# Editing a minibinder against acyl carrier protein

The target is an acyl carrier protein from Heyndrickxia, and the binder is an 83-residue helical minibinder. Every structure and binding outcome described here is computed rather than measured.

Target sequence: MELMMMRETISKENIRERVRDIVLNDFDDDPSEIKDDTLFVDDLGADWIDLSELAVELSDEFDLDIEEDEINKLVSIEKATDYIYEKQRKCREHLAIKLPRILEMRKQNKARG

Starting binder: SSLAKLKGMNRKEKVAELEKTIQEVGKEIQKLDAKLRKIFIRKLLKLRKRAKAFKKDPKIPTEEAIKIFIELMKLMKEVIAAQ

Here is the predicted structure of the unmutated complex.
């Protein structure tokens, strides 16, 4: 189920819903008080352990590697969604560029042996 | 000892002690270089998740808090040794 969802074309709205679910589970605040533009630090009082937890959970949910120096981009549900969407889009574009070379290298390896 | 003191605490006090210990380990993790911080923060977060579950569910036996504390002390020793 989870792996199958990661293989499908993922809309930005789907990403937002999954990010929202993670955030609502992490913070004890009333769900009605957490909007997409609510700031984790300034509005919810998140500390660095809270932000690290969020980054780990988002990395695991979306099969990403969110680096420590990129955690500062995850300031709200909206910004985390934007970050994930762009990271996945860039990943798909990078693979599209490299895949023809990878397949050509595999043809060379198969011919040798 | 710190473990003996924890065993004598009531449930609410055990939760508070776990949360305090998690913060202390976190402070020591921040002293590591970036590669090691990433490794150790994942270990700490697994224990934090167990501590949050213990806090939220009164049906979980208090033995779980003792187990979490033991693992936190083990992790603290590893973090200090990696400094």
């Amino acid at each position: 189920m989870e792996l199958m969802m990661m293989r499908e074309t993922i809309s930005k709205e789907n990403i937002r819903e999954r990010v929202r679910d993670i955030v609502l589970n992490d913070f004890d605040d009333d769900p009605s008080e957490i909007k997409d533009d609510t700031l984790f630090v300034d509005d919810l009082g998140a500390d660095w352990i809270d932000l690290s937890e969020l980054a780990v959970e988002l990395s695991d949910e979306f099969d990403l590697d969110i680096e420590e120096d990129e955690i500062n981009k995850l300031v709200s549900i909206e910004k985390a969604t934007d970050y994930i969407y762009e990271k996945q889009r860039k990943c798909r574009e990078h693979l599209a560029i490299k895949l023809p070379r990878i397949l050509e290298m595999r043809k060379q390896n198969k011919a040798r042996g | 000892s710190s473990l003996a003191k924890l065993k004598g605490m009531n449930r609410k006090e055990k939760v508070a002690e776990l949360e305090k210990t998690i913060q202390e380990v976190g402070k020591e993790i921040q002293k590591l270089d970036a590669k090691l911080r990433k490794i150790f923060i994942r270990k700490l977060l697994k224990l934090r998740k167990r501590a949050k579950a213990f806090k939220k569910d009164p049906k979980i036996p208090t033995e779980e808090a003792i187990k979490i504390f033991i693992e936190l002390m083990k992790l603290m020793k590893e973090v200090i040794a990696a400094q």

The target's site is mostly helical and strongly acidic. Its hydrophobic Trp48, Ile49 and Val56 lie among carboxylates that include Asp50, Glu53, Asp60, Asp65, Glu67 and Glu68. The starting binder faces them mainly with helix 3, supplying Ile41 and Leu45 for packing and a series of lysines and arginines for salt bridges.

## Design 1: Ile41Tyr

The Ile41Tyr variant is predicted to bind far worse than the start and is dropped. In helix 3, the binder's Ile41 rests against target Trp48 and Ser52. With tyrosine, no reliable bound arrangement emerges, perhaps because the large, polar-tipped ring does not fit the space that isoleucine occupies.

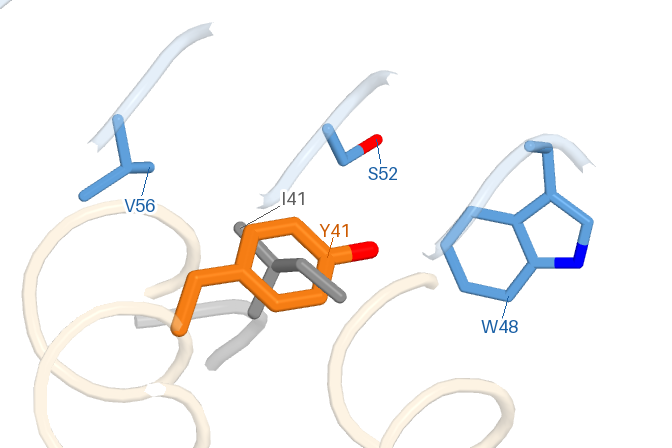
Ile41Tyr, with the old side chain in gray, the new one in orange, and target Trp48, Ser52 and Val56 in blue. The close-ups each come from a single predicted structure, whose polar contacts are dashed; the text follows the consensus of the predictions, so the two can differ.

## Design 2: Arg48Tyr

With Arg48Tyr, predicted binding improves, and this design becomes the running best. The helix 3 arginine lies against target Ile49 and forms salt bridges with Asp50 and Glu53. Tyrosine engages the same partners differently, packing against Ile49 and Glu53 while hydrogen bonding to Asp50.

Elsewhere, binder Gln23 gains a hydrogen bond to target Trp48 as binder Gln30 leaves it, and binder Leu45 and Lys49 add packing. A ring with a hydroxyl seems to serve this partly hydrophobic spot better than a positive charge does.

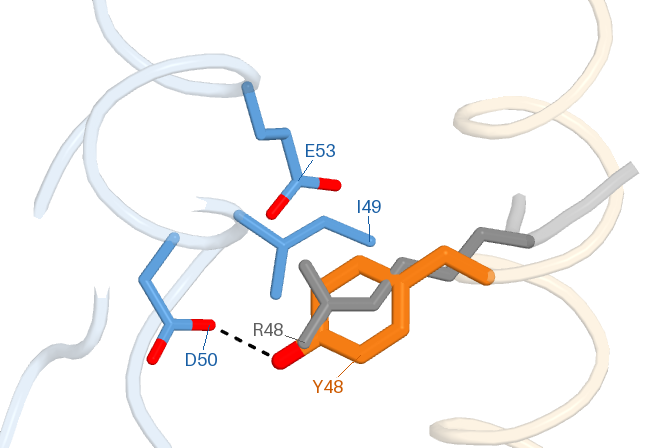
Arg48Tyr beside target Ile49, Asp50 and Glu53.

## Design 3: Lys38His

The computed effect of Lys38His is unfavorable for binding, so lysine stays. From helix 3, it bridges to Asp65 and Glu67 in a target loop, whereas histidine finds no lasting partner. Being shorter and mostly uncharged at neutral pH, histidine probably lacks both the reach and the attraction.

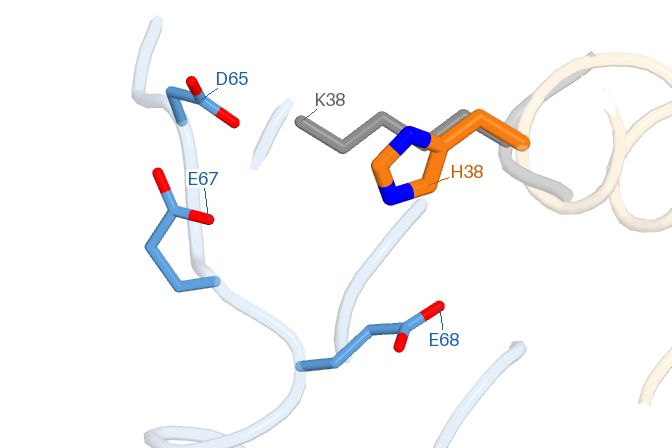
Lys38His with target Asp65, Glu67 and Glu68.

## Design 4: Gln23Val and Arg37Asn

With Gln23Val and Arg37Asn together, the modelled interaction is severely undermined, and neither is kept. Binder Gln23, in helix 2, hydrogen bonds to target Asp47 and Trp48, while binder Arg37, in helix 3, pairs with target Glu68. The variant cannot be placed with confidence. Valine removes a hydrogen-bonding group and asparagine removes a charge, so either or both could be responsible.

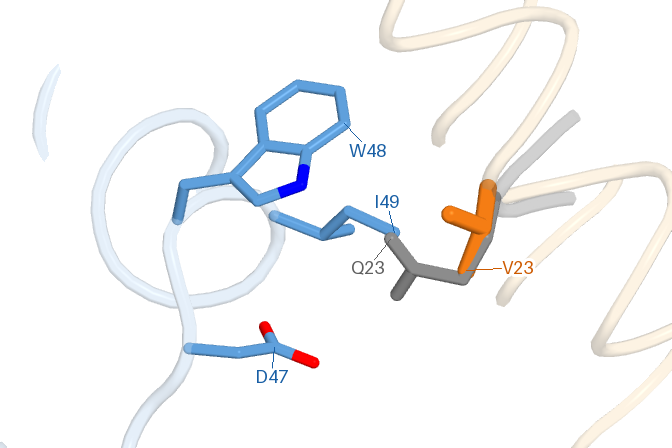
Gln23Val near target Asp47, Trp48 and Ile49.

## Design 5: Val79Ala

Val79Ala leaves the binder about as sticky in the prediction as the running best, and it is not carried forward. This helix 4 position has no persistent contact with the target as either residue, which likely explains why trimming it matters little.

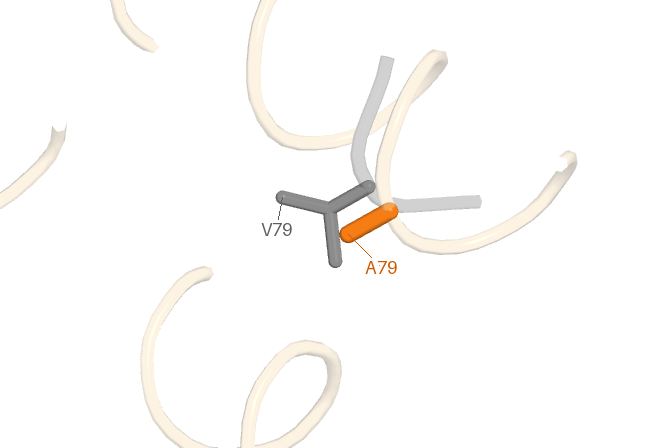
Val79Ala, with no target residue near enough to draw.

## Design 6: Gln23Lys

For Gln23Lys, the computed verdict on binding is unfavorable, and glutamine remains. Its hydrogen bonds to target Asp47 and Trp48 give way to a salt bridge with Asp47 alone. Even on an acidic target, a neutral amide that engages neighboring residues may be worth more than an added charge pair.

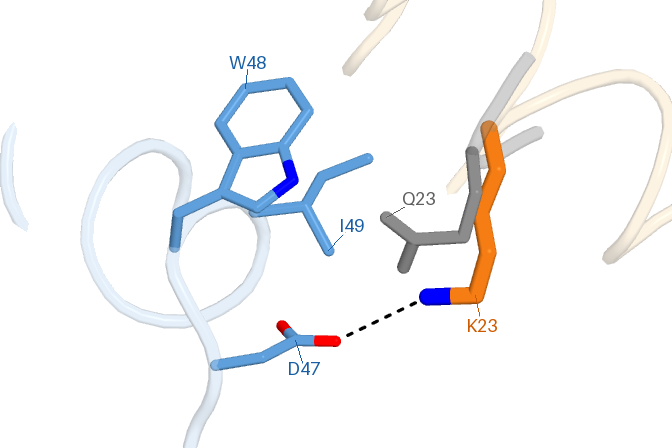
Gln23Lys facing target Asp47, Trp48 and Ile49.

## Design 7: Leu45Met and Tyr48Phe

The variant with Leu45Met and Tyr48Phe is expected to bind far worse and is discarded. In the running best, Leu45 of helix 3 sits against target Ile49, Glu53 and Val56, a turn away from binder Tyr48. Methionine is longer and more flexible than leucine, and phenylalanine lacks the hydroxyl that bonds to target Asp50. No dependable complex is predicted, and the effects of the two edits cannot be separated.

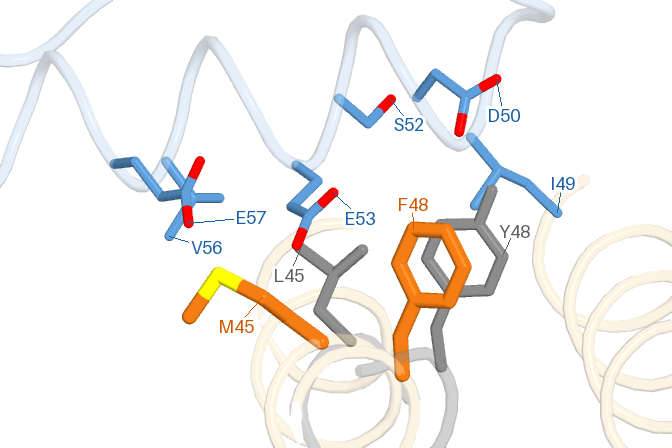
Leu45Met and Tyr48Phe with target Ile49, Asp50, Ser52, Glu53, Val56 and Glu57.

## Design 8: Gly26Tyr and Lys49Arg

After Gly26Tyr and Lys49Arg, predicted binding worsens sharply, so both are left behind. Binder Gly26, in helix 2, only grazes target Trp48. Binder Lys49, in helix 3, lies along target Glu53 and Glu57 and forms a salt bridge with the latter. The variant's position on the target is uncertain. A ring in place of glycine could crowd the tryptophan, but arginine's broader tip might also fit poorly.

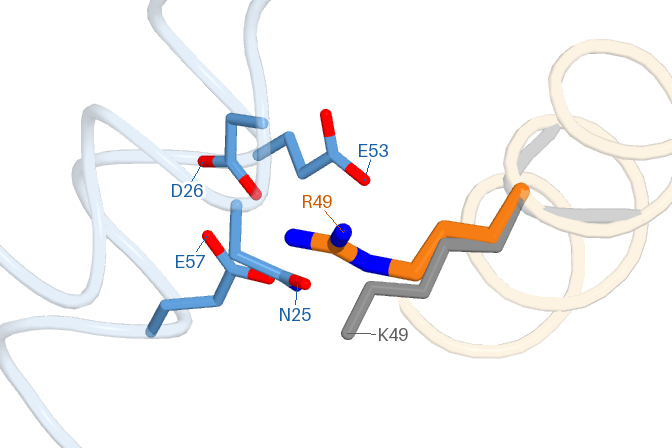
Lys49Arg laid onto the earlier design's pose, with target Asn25, Asp26, Glu53 and Glu57.

## Design 9: Arg42Gln

Arg42Gln has a strongly unfavorable effect on computed binding and is rejected. The helix 3 arginine covers target Val56 and pairs with Asp60. Glutamine loses the salt bridge and merely brushes Val56, while binder Gln23 and Leu45 also lose contacts. Arginine's combination of a long stem and a charged tip probably helps seat the wider interface.

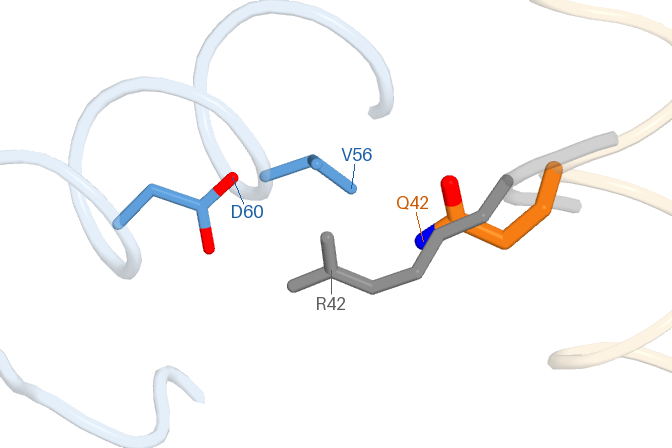
Arg42Gln opposite target Val56 and Asp60.

## Design 10: Leu45His

Under Leu45His, the predicted strength of the interaction is essentially undisturbed, and the running best stands. Histidine retains packing with target Ile49 and Glu53, gives up Val56 and hydrogen bonds to Asp50. The binder shifts, gaining packing through its Gln30, Lys38 and Ile41. However, its Tyr48 lets go of target Asp50 and Glu53, and its Lys38 loses target Glu67. The gains and losses appear to cancel.

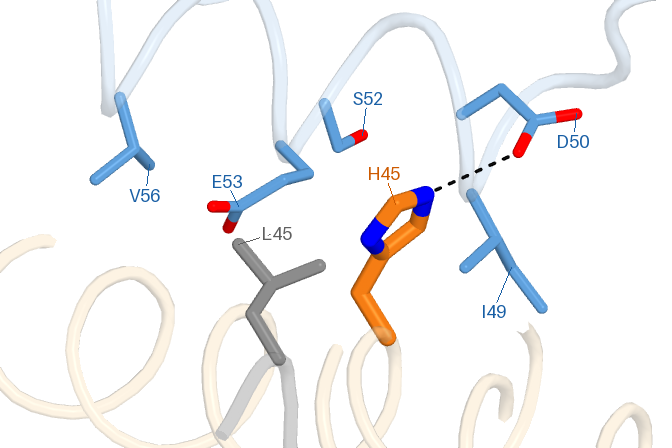
Leu45His among target Ile49, Asp50, Ser52, Glu53 and Val56.

## Design 11: Leu45Val

Leu45Val renders the binder far stickier in the prediction and joins Arg48Tyr in the running best. Valine still touches target Glu53 and Val56 but trades Ile49 for Ser52. Binder Ile22 now reaches target Ile49, while binder Ile41 parts from target Trp48. A compact side chain may let the helices settle against the target more snugly than leucine or histidine allows.

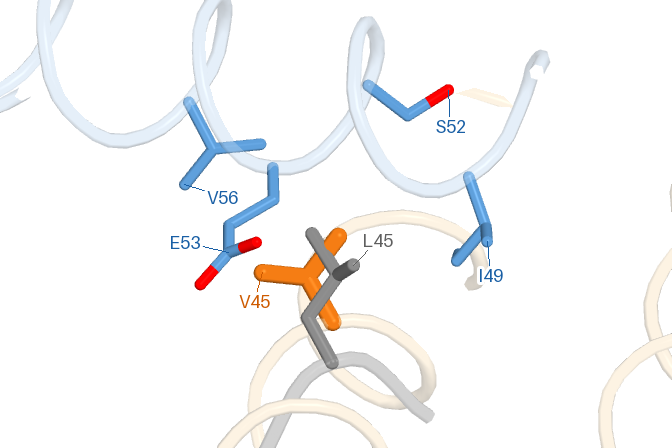
Leu45Val against target Ile49, Ser52, Glu53 and Val56.

## Design 12: Ile22Leu

The prediction for Ile22Leu comes out unfavorable for binding, so isoleucine is retained. Either side chain at this helix 2 position packs against target Ile49, and the contacts do not explain the difference.

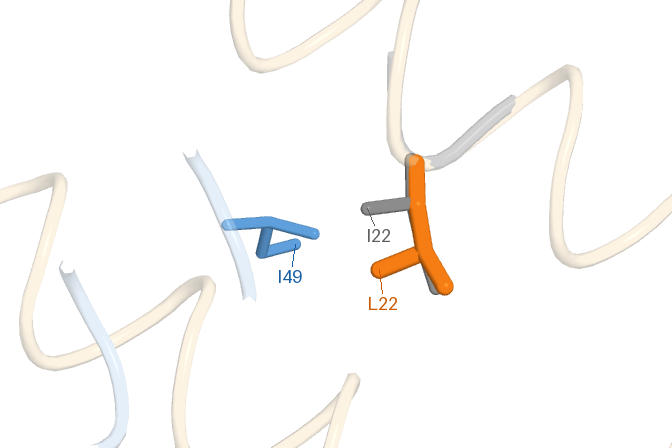
Ile22Leu next to target Ile49.

## Design 13: Tyr48Lys and Lys52Arg

The variant carrying Tyr48Lys and Lys52Arg is modelled as a far weaker binder and is dropped. The new Lys48 forms salt bridges with target Asp47 and Asp50 and still touches Ile49, but lacks the ring's packing against Asp50 and Glu53. Further along helix 3, binder Lys52 holds target Glu53 and the Asp26 backbone, whereas arginine turns to Asp50.

The binder moves, and its Ile22, Lys38 and Val45 lose contacts. Neither edit is isolated, though the result agrees with the earlier preference for tyrosine over a basic residue at binder position 48.

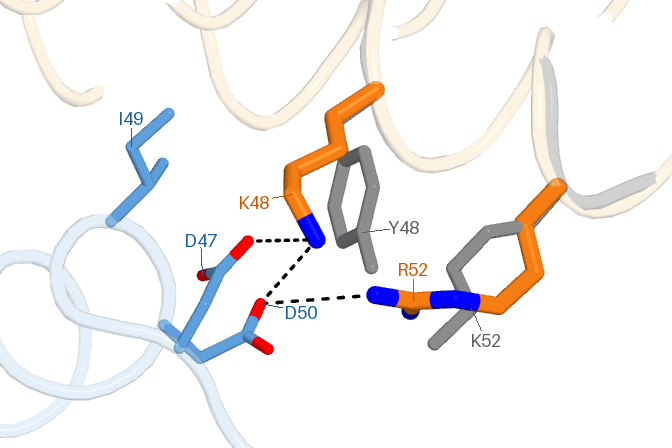
Tyr48Lys and Lys52Arg with target Asp47, Ile49 and Asp50, the old binder laid onto the new pose.

## Design 14: Gln30Lys

With Gln30Lys, predicted binding holds about level, and the edit is not adopted. The helix 2 glutamine hardly reaches target Glu68, and lysine leans on target Trp48 instead. A salt bridge also appears between binder Lys56 and target Asp28. Why these additions bring no clear benefit is not evident from the contacts.

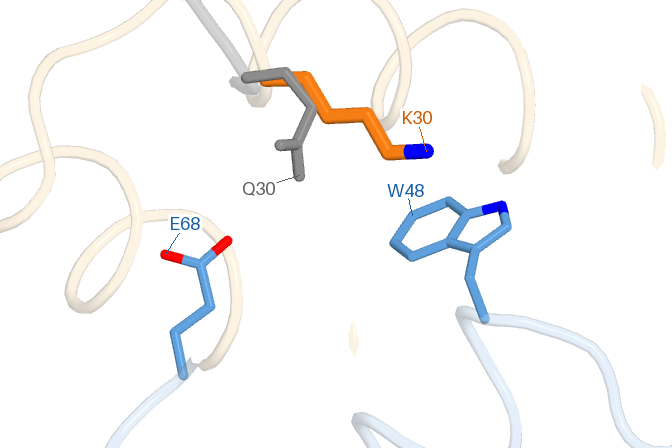
Gln30Lys with target Trp48 and Glu68.

## Design 15: Lys56Arg and Met76Lys

The joint effect of Lys56Arg and Met76Lys is favorable for computed binding, and both enter the running best. Binder Lys56, in helix 3, makes only glancing contact with target Asp28. Arginine packs against that aspartate, forms a salt bridge with it, and hydrogen bonds to the backbone of target Asn25 and Asp26.

Binder position 76, in helix 4, has no stable target contact before or after. Arginine, whose guanidinium can donate hydrogen bonds in several directions, offers a plausible explanation, but neither edit is tested alone.

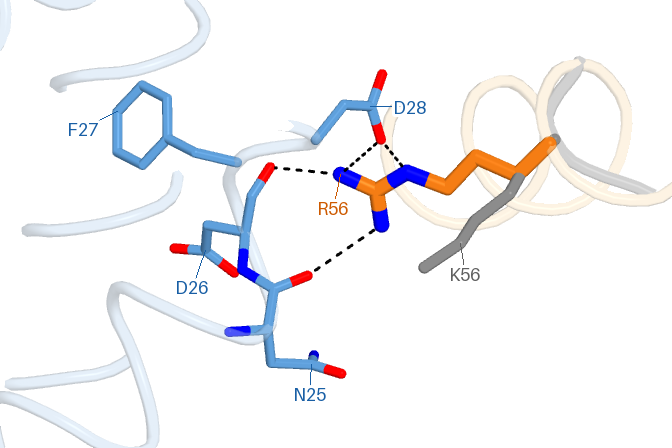
Lys56Arg beside target Asn25, Asp26, Phe27 and Asp28.

## Design 16: Gly26Ala

Gly26Ala weakens the modelled interaction, so glycine stays. The added methyl group meets target Trp48, as does binder Gln30, but binder Gln23 loses both its packing and its hydrogen bond to that tryptophan. Glycine may leave the room that this pairing needs, an idea also consistent with the design containing Gly26Tyr.

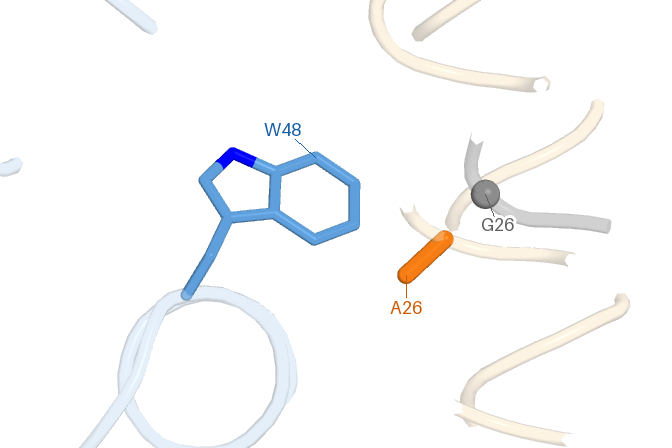
Gly26Ala next to target Trp48.

## Design 17: Arg56Ile

For Arg56Ile, the call on predicted binding is unfavorable, and arginine is kept. Isoleucine still touches target Asp28, but its hydrocarbon side chain can supply neither the salt bridge nor the hydrogen bonds to the target backbone. This suggests that the polar contacts matter here beyond packing alone.

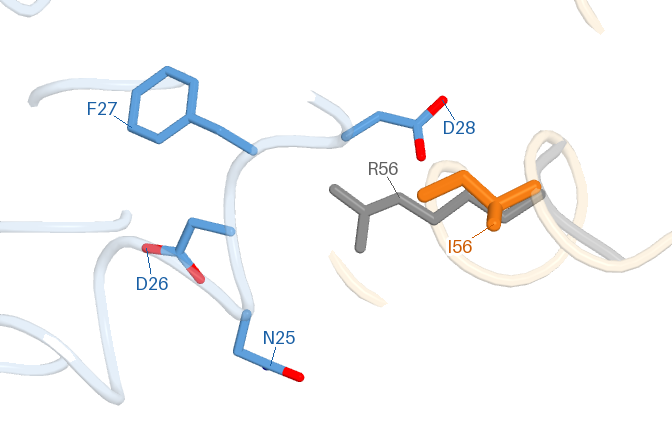
Arg56Ile with target Asn25, Asp26, Phe27 and Asp28.

## The resulting binder

The overall best is design 15, which carries Leu45Val, Arg48Tyr, Lys56Arg and Met76Lys. It is predicted to bind far better than the start, with a confidently modelled interface.

Final binder: SSLAKLKGMNRKEKVAELEKTIQEVGKEIQKLDAKLRKIFIRKLVKLYKRAKAFKRDPKIPTEEAIKIFIELMKLKKEVIAAQ

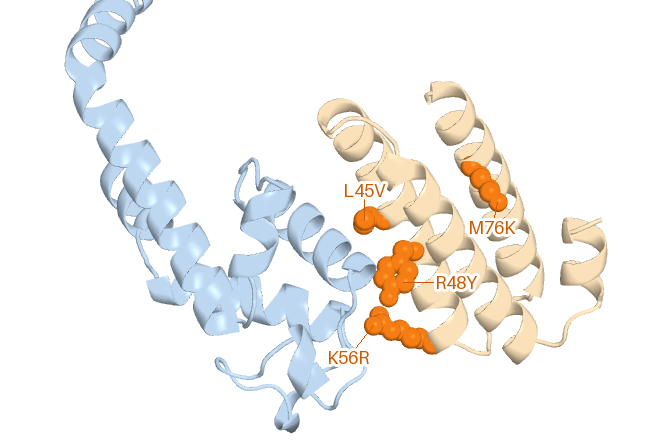
The whole final complex, with the target in pale blue, the binder in pale orange, and side chains that differ from the start as orange spheres.

## What this target wants from a binder

The predictions favor an interface carried by the binder's helix 3, with close packing at its center. There they prefer a compact valine at position 45, against target Ser52, Glu53 and Val56, and a tyrosine at 48 that covers target Ile49 and hydrogen bonds to Asp50.

Around that center, they favor long, basic binder side chains: Lys38 for target Asp65 and Glu67, Arg42 for Val56 and Asp60, and Arg56 for Asp28 and the nearby backbone. Binder Arg37, Lys49 and Lys52 also form salt bridges, although none is edited alone. On helix 2, the preferred residues are Ile22 against target Ile49, and Gln23 and Gly26 beside target Trp48.

The predictions argue against tyrosine at binder position 41, added bulk at 26, and shorter, uncharged replacements at 38, 42 or 56. They also caution against placing positive charge wherever the target is acidic, since at binder positions 23 and 48, neutral side chains that both pack and hydrogen bond fare better.